Antibody variants against a DUF721 domain-containing protein

The target is a DUF721 domain-containing protein from Bacteroidales: MSRVARKTAVSLSEAIQEYLKVAKLSAGLNTQRIFAAWDAASGAGRYTVRRFFRDGRLYITVDSSVVRSQLSFQRDVLIEKINALLAQDELFTRDDARVGIVKELILK

The starting antibody Fv, with heavy (H:) and light (L:) chains each numbered sequentially, is: VH: QVQLVQSGAEVKKPGASVKVSCKASGYTFTKYLINWMRQAPGQGLEWMGWISAEDDFTTYADKFQGRVTFTLDTSISTAYMELSRLRSDDTAVYYCARALDDNSFDLDYWGQGTLVTVSS VL: DVVMTQSPLSLPVTLGQPASISCRSSQSLVSSNGKSILHWYLQKPGQSPQLLIYLASNRASGVPDRFSGSGSGTDFTLKISRVEAEDVGVYYCMQVFYLQVTFGQGTKLEIK

Here is the predicted structure of the unmutated complex.
């Protein structure tokens, strides 16, 4: 974080709020990259009704129990593919390149 | 005993549509998927997609997306496959087969096949 | 799409001798529960395909025990311990692990 100029000094509170705003935008963009990686890895974008990501868990809701059952075969493969796609995604930012971003896939 | 009986052979011109029926008997129709495959003369098997008899949900092979439609009539335990904008390379024997939506999705019973010939 | 590659495509066999058919997947077929979602079918001349082996190694109902399947991941084998005349036809492997289901090209078994 670059140093703020003293003449137009940003208070510690304002600097913290600006940091959180940038982090929130970055997190939102990262979430979009995760969802794109899901669509690319699974080929199931057209069957996916909802996508949600929190705390290393990717929640996917599909509109067919049969599609969900087929995707469940692939759970481990999909996690690996998604993380591989994210590792090569220049639009994706992460704090630690050694940690897989998606740790668990929850199919609903 | 399980049976899948398909409608008879069809001859169509390019640009037409064909609808093949697959009547099931000997099992609880609504508990299974109906898969559709085709086999061009002298060629291998090609998967076209499936429909769930439980809820009418469909998955199509990418190659046929936009040209094929699967439907059901559960009152007569019958599945239908309609292929539109036919061309000569759609000439094939078309098969229905059932699968249980369990851990395997194997195709344990097949219909007898329906020859569809597309020629001008 | 996952490519299923069978070898050989043509398999002449002497009656009573063993036969072996290979099926290779371009991607792994092992599900999270450790089973390979790979099936084998036989299409006898003039007939519809029939299920022989499901989940790589389980014989379907009514299939003689001279048929066996093995393999995991990407490499699968169908074996016939002693070929009989009724075994003539085309053998197909099929994966249902991915949403786009694919068959191998087929292996034509003939008695020489």
């Amino acid at each position: 974080m670059s140093r703020v100029a003293r003449k137009t000094a940003v208070s510690l509170s304002e600097a913290i709020q600006e940091y959180l705003k940038v982090a929130k935008l970055s997190a939102g963009l990262n979430t979009q990259r995760i969802f794109a990686a899901w669509d690319a890895a699974s080929g199931a974008g057209r069957y996916t009704v909802r996508r949600f990501f929190r705390d290393g868990r990717l929640y996917i809701t599909v509109d067919s129990s049969v599609v969900r059952s087929q995707l469940s075969f692939q759970r481990d493969v999909l996690i690996e593919k998604i993380n591989a796609l994210l590792a090569q995604d220049e639009l994706f930012t992460r704090d630690d390149a050694r940690v897989g971003i998606v740790k668990e896939l929850i199919l609903k | 005993q399980v049976q899948l009986v398909q409608s008879g052979a069809e001859v169509k011109k390019p640009g037409a549509s064909v609808k093949v029926s697959c009547k099931a008997s000997g099992y609880t129709f609504t508990k299974y998927l109906i898969n559709w495959m085709r086999q061009a003369p002298g060629q291998g098997l090609e998967w076209m997609g499936w429909i769930s008899a439980e809820d009418d949900f469909t998955t199509y092979a990418d190659k046929f997306q936009g040209r094929v439609t699967f439907t059901l009539d559960t009152s007569i335990s019958t599945a239908y496959m309609e292929l539109s904008r036919l061309r000569s390379d759609d000439t094939a024997v078309y098969y229905c087969a059932r699968a249980l939506d369990d851990n395997s999705f194997d195709l344990d019973y097949w219909g007898q096949g329906t020859l569809v010939t597309v020629s001008s | 799409d996952v490519v299923m590659t069978q070898s050989p495509l043509s398999l002449p066999v002497t009656l009573g001798q063993p036969a072996s058919i290979s099926c290779r997947s371009s991607q792994s077929l092992v599900s999270s529960n450790g089973k390979s979602i790979l099936h084998w079918y036989l299409q006898k001349p003039g007939q519809s395909p029939q299920l022989l082996i499901y989940l790589a190694s389980n014989r379907a109902s009514g299939v003689p025990d001279r048929f066996s399947g093995s393999g995991s991941g990407t490499d699968f084998t169908l074996k016939i311990s002693r070929v009989e005349a009724e075994d003539v036809g085309v053998y197909y492997c099929m994966q249902v692990f991915y949403l786009q289901v694919t068959f191998g090209q087929g292996t034509k078994l003939e008695i020489k």

All structures and binding effects here are computed predictions, and none is measured.

Gain, loss or no change from D to A at position H:106 together with V to A at position L:96? A predicted gain, and this design becomes the parent sequence. Neither residue at H:106 makes steady target contact. L:V96 only grazes target Q70 and F73, whereas L:A96 makes a backbone hydrogen bond to Q70. Backbone hydrogen bonds also appear from L:Y98 to target Q70 and from H:D102 to target S69. Alanine may let the light-chain loop settle closer, but neither mutation can be credited alone.

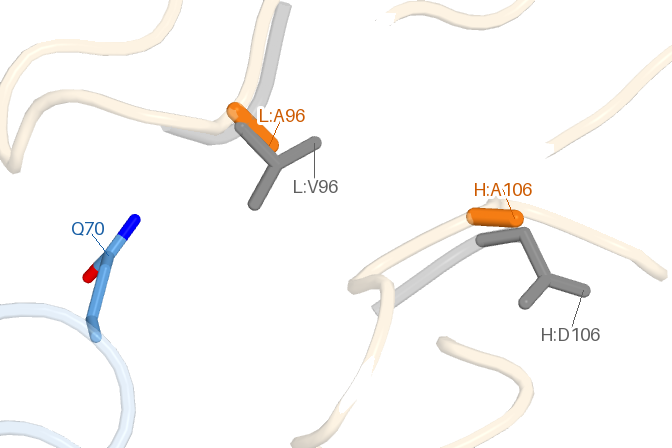
D to A at H:106 and V to A at L:96, with old side chains gray, new ones orange and target Q70 blue. In every panel, a dashed line is a polar contact in that particular model; some don't hold up in repeat predictions, and the text doesn't count them.

How would you describe the impact of S to K at position L:32? Most likely negligible, so the parent sequence stays. The serine's backbone hydrogen bond with target F73 disappears, and lysine merely brushes F73 and D76. That bond seems dispensable.

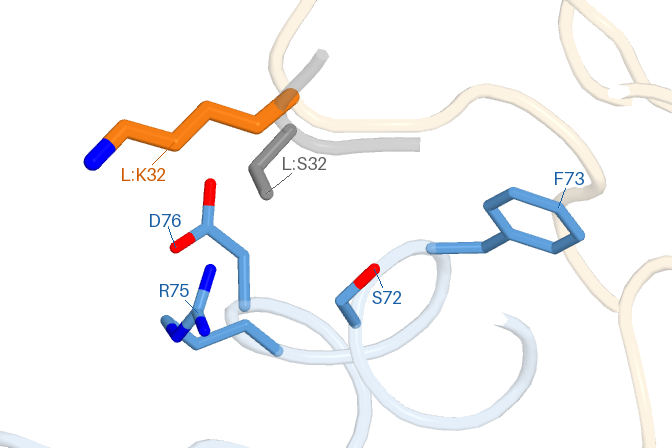
S to K at L:32, with target S72, F73, R75 and D76.

Does I to L at position L:37 gain or lose affinity? It loses predicted affinity. Both isomers rest against target F73, but the backbone hydrogen bonds from H:D102, L:A96 and L:Y98 vanish. Leucine's different branching may displace the neighboring loops.

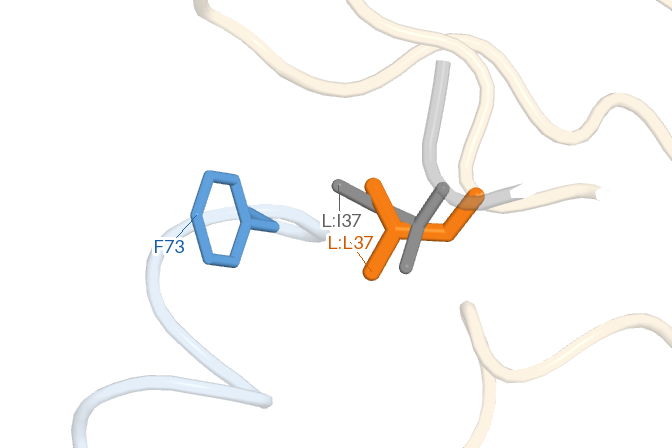
I to L at L:37, with target F73.

What is the expected effect of L to I at position L:99? It is expected to diminish binding greatly. Leucine nestles among target A44, Y47, Q70 and L71. With isoleucine, the Q70 contact goes, as do the L:A96 hydrogen bond and the packing of H:F57 against target V67. This largely nonpolar pocket apparently selects for shape, and branching next to the backbone fits poorly.

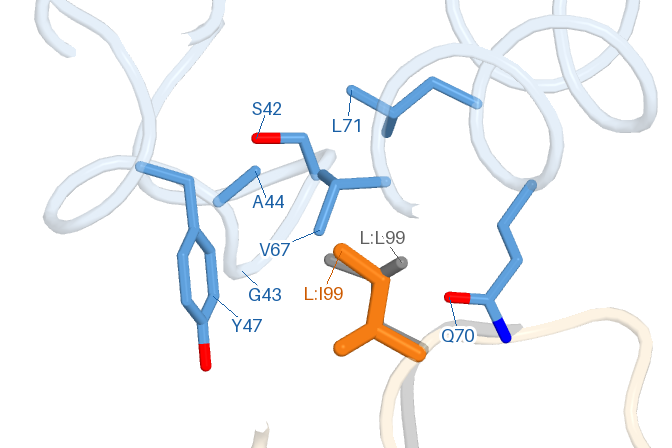
L to I at L:99, with target A44, Y47, Q70 and L71.

Where does F to Y at position H:105, plus L to I at position L:99, land relative to the parent sequence? Far below it in the predictions. H:Y105 keeps the ring's contacts with target V66, Q70 and F73 and adds a hydrogen bond to S69, while L:I99 loses target Y47 and Q70. Since isoleucine alone is already damaging, the tyrosine's own effect is unclear.

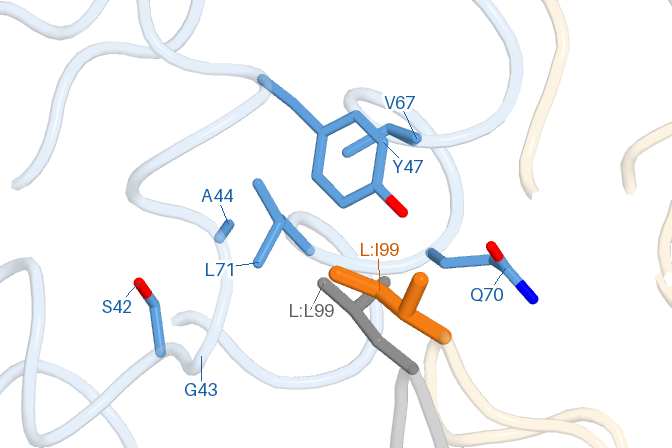
L to I at L:99 in the paired design, with target A44, Y47, Q70 and L71.

Gain, loss or no change from W to I at position H:50 with A to S at position L:96? A large predicted loss. In the parent sequence, H:W50 covers target V66 and V67, and L:A96 bonds to target Q70. The variant cannot be placed reliably on the target, so contacts cannot explain the loss or apportion it.

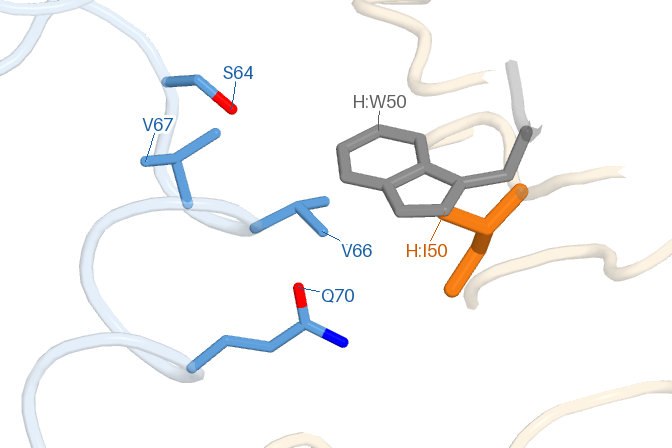
W to I at H:50, with target V66, V67 and Q70.

How does F to Y at position L:97 affect binding? Negatively, as modelled. Tyrosine retains the contacts with target F73 and Q74 but loses V77, and both H:W50 and H:F57 release target V67. New hydrogen bonds from L:S32 to the target backbone do not compensate. The hydroxyl may be unwelcome beside the nonpolar V77.

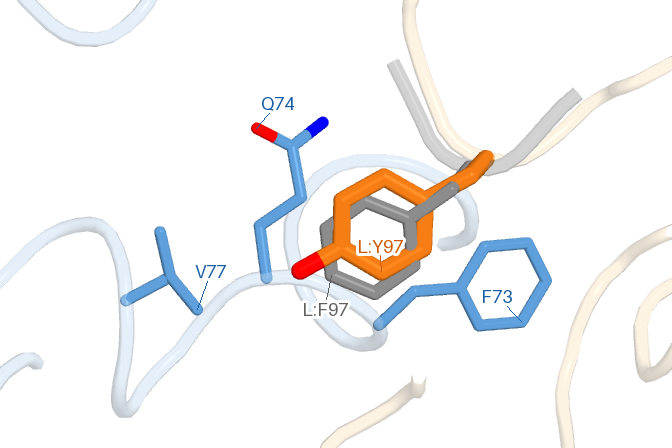
F to Y at L:97, with target F73, Q74 and V77.

Does S to V at position H:104 raise or lower affinity? It lowers computed affinity. Serine skims target F73, while valine has no lasting contact. H:N103 replaces H:F105 against F73, and L:A96 loses its hydrogen bond, suggesting that the bulkier residue rearranges CDR-H3.

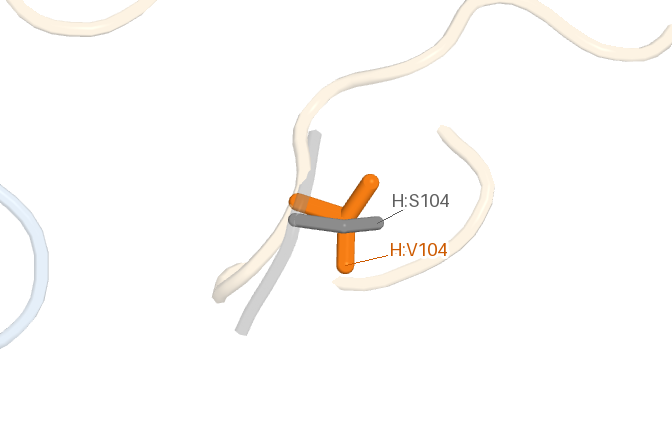
S to V at H:104, with no target residue near enough to draw.

What should we expect from A to H at position L:96? Weaker predicted binding. The backbone hydrogen bond to target Q70 survives, but H:F105 and L:I37 both come off target F73. Histidine's ring probably crowds the surrounding loops.

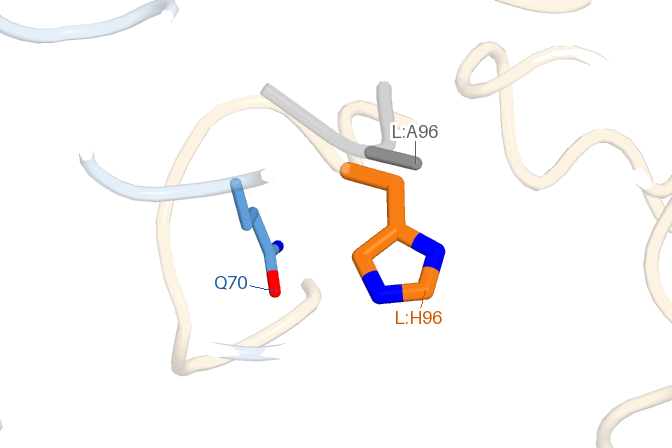
A to H at L:96, with target Q70.

Where does V to N at position L:101 rank against the parent sequence? Below it, by prediction. Either residue only just reaches target Q70, and H:D102 loses its backbone hydrogen bond to target S69. The effect may be indirect, with valine's compact, branched shape supporting CDR-L3.

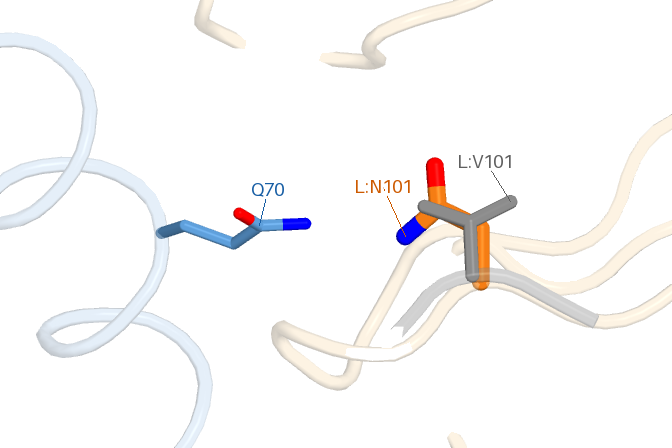
V to N at L:101, with target Q70.

Gain, loss or no change from Y to Q at position L:98? Essentially no predicted change, and tyrosine stays. Glutamine preserves both the backbone hydrogen bond to target Q70 and the packing against Q74, so the aromatic ring appears unnecessary.

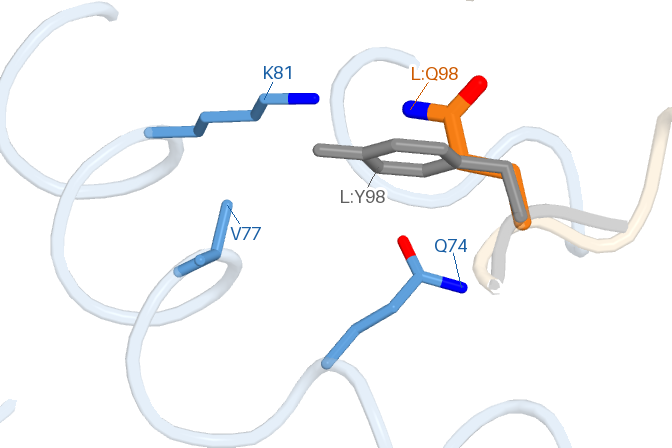
Y to Q at L:98, with target Q74, V77 and K81.

How would you describe the impact of S to D at position L:31? Positive, as modelled, and this design becomes the parent sequence. Both residues lie against target F73. L:S32 gives up its backbone bond to F73, and H:D102 now bonds to target S69 through its side chain instead of its backbone. A negative charge might suit the region around target R75, but no salt bridge appears and the contacts leave the gain unexplained.

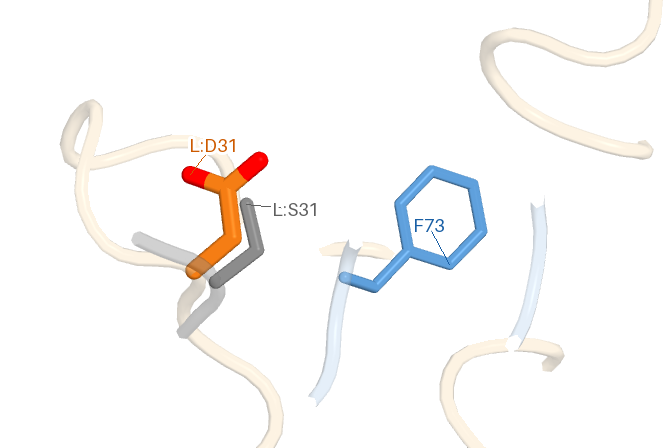
S to D at L:31, with target F73.

Does combining Y to Q at position L:98 with L to I at position L:99 gain or lose affinity? Predicted affinity falls sharply. L:Q98 keeps only glancing contacts, both it and L:A96 lose their backbone bonds to target Q70, and L:I99 lacks the leucine's current contact with target V67. The single mutations point to isoleucine as the likelier cause.

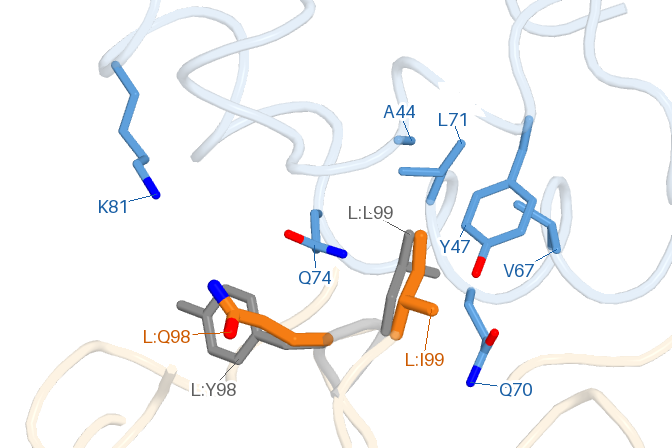
Y to Q at L:98 and L to I at L:99, with target Y47, V67, Q70 and Q74.

What is the expected effect of W to I at position H:50 with S to K at position L:32? Binding is expected to weaken greatly. Isoleucine reaches target V66 but not V67, where tryptophan spans both. L:S32 lightly touches target D76, whereas lysine brings a positive charge near target R75. Lost packing and repulsion may both contribute, although this lysine is tolerated in an earlier parent sequence.

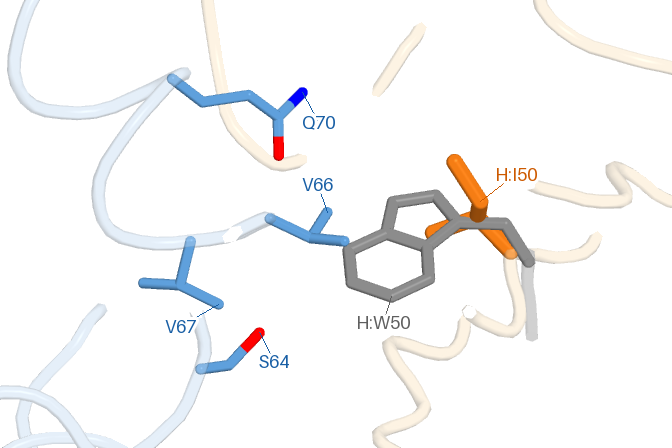
W to I at H:50, with target S64, V66, V67 and Q70.

Where does V to T at position L:101 land relative to the parent sequence? Above it in the predictions, so the mutation is carried forward. Contact with target Q70 remains marginal and H:Q65 loses its hydrogen bond to target R46, neither of which explains the gain. Threonine, unlike asparagine, adds polarity while keeping valine's shape, which may suit the loop.

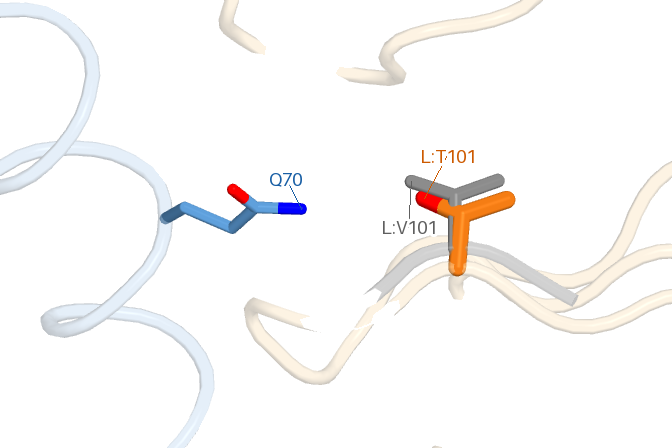
V to T at L:101, with target Q70.

Gain, loss or no change from W to Y at position H:50? A predicted loss. Tyrosine holds target V66 and adds a hydrogen bond to Q70, but gives up V67, while H:F57 leaves target D63. Tryptophan's broad nonpolar face seems worth more than the new bond.

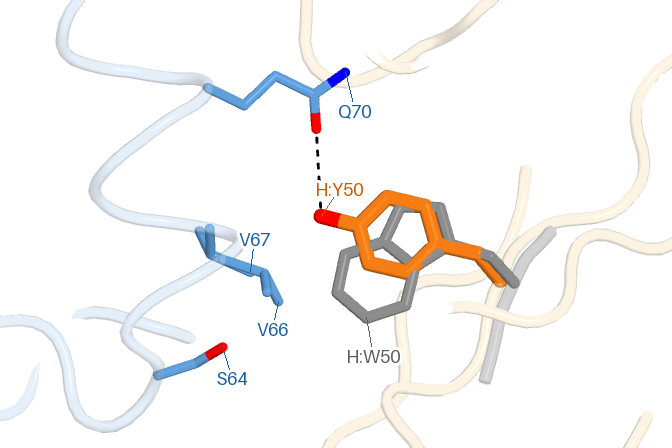
W to Y at H:50, with target V66, V67 and Q70.

The best design carries H:A106, L:D31, L:A96 and L:T101. It has a confidently modelled interface and is predicted to bind far better than the start: VH: QVQLVQSGAEVKKPGASVKVSCKASGYTFTKYLINWMRQAPGQGLEWMGWISAEDDFTTYADKFQGRVTFTLDTSISTAYMELSRLRSDDTAVYYCARALDDNSFALDYWGQGTLVTVSS VL: DVVMTQSPLSLPVTLGQPASISCRSSQSLVDSNGKSILHWYLQKPGQSPQLLIYLASNRASGVPDRFSGSGSGTDFTLKISRVEAEDVGVYYCMQAFYLQTTFGQGTKLEIK

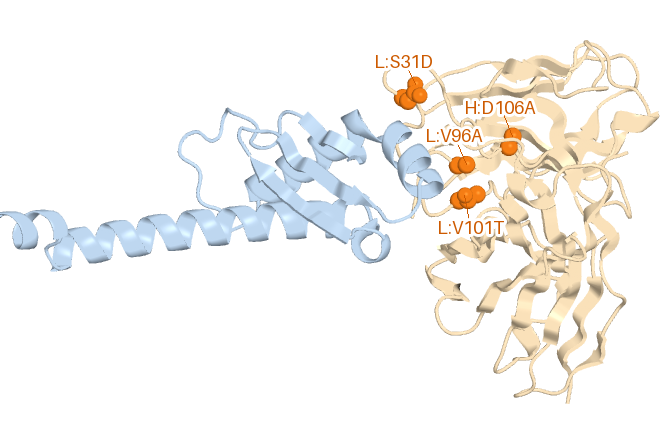
The final complex, with the target pale blue, the binder pale orange and the mutated side chains as orange spheres.

The predictions favor closely fitted nonpolar side chains against this target's helices: leucine at L:99 among target A44, Y47, Q70 and L71, tryptophan at H:50 across target V66 and V67, and H:F105, L:I37 and L:F97 around target F73. They also favor backbone hydrogen bonds to target Q70 from a small L:A96 and from L:98, where tyrosine or glutamine serves. Aspartate is preferred at L:31 and threonine at L:101.

They disfavor swapping leucine and isoleucine at L:99 or L:37, shrinking H:50, adding bulk at L:96 or H:104, and placing tyrosine at L:97 or asparagine at L:101. In these models, an added hydrogen bond does not make up for lost nonpolar packing.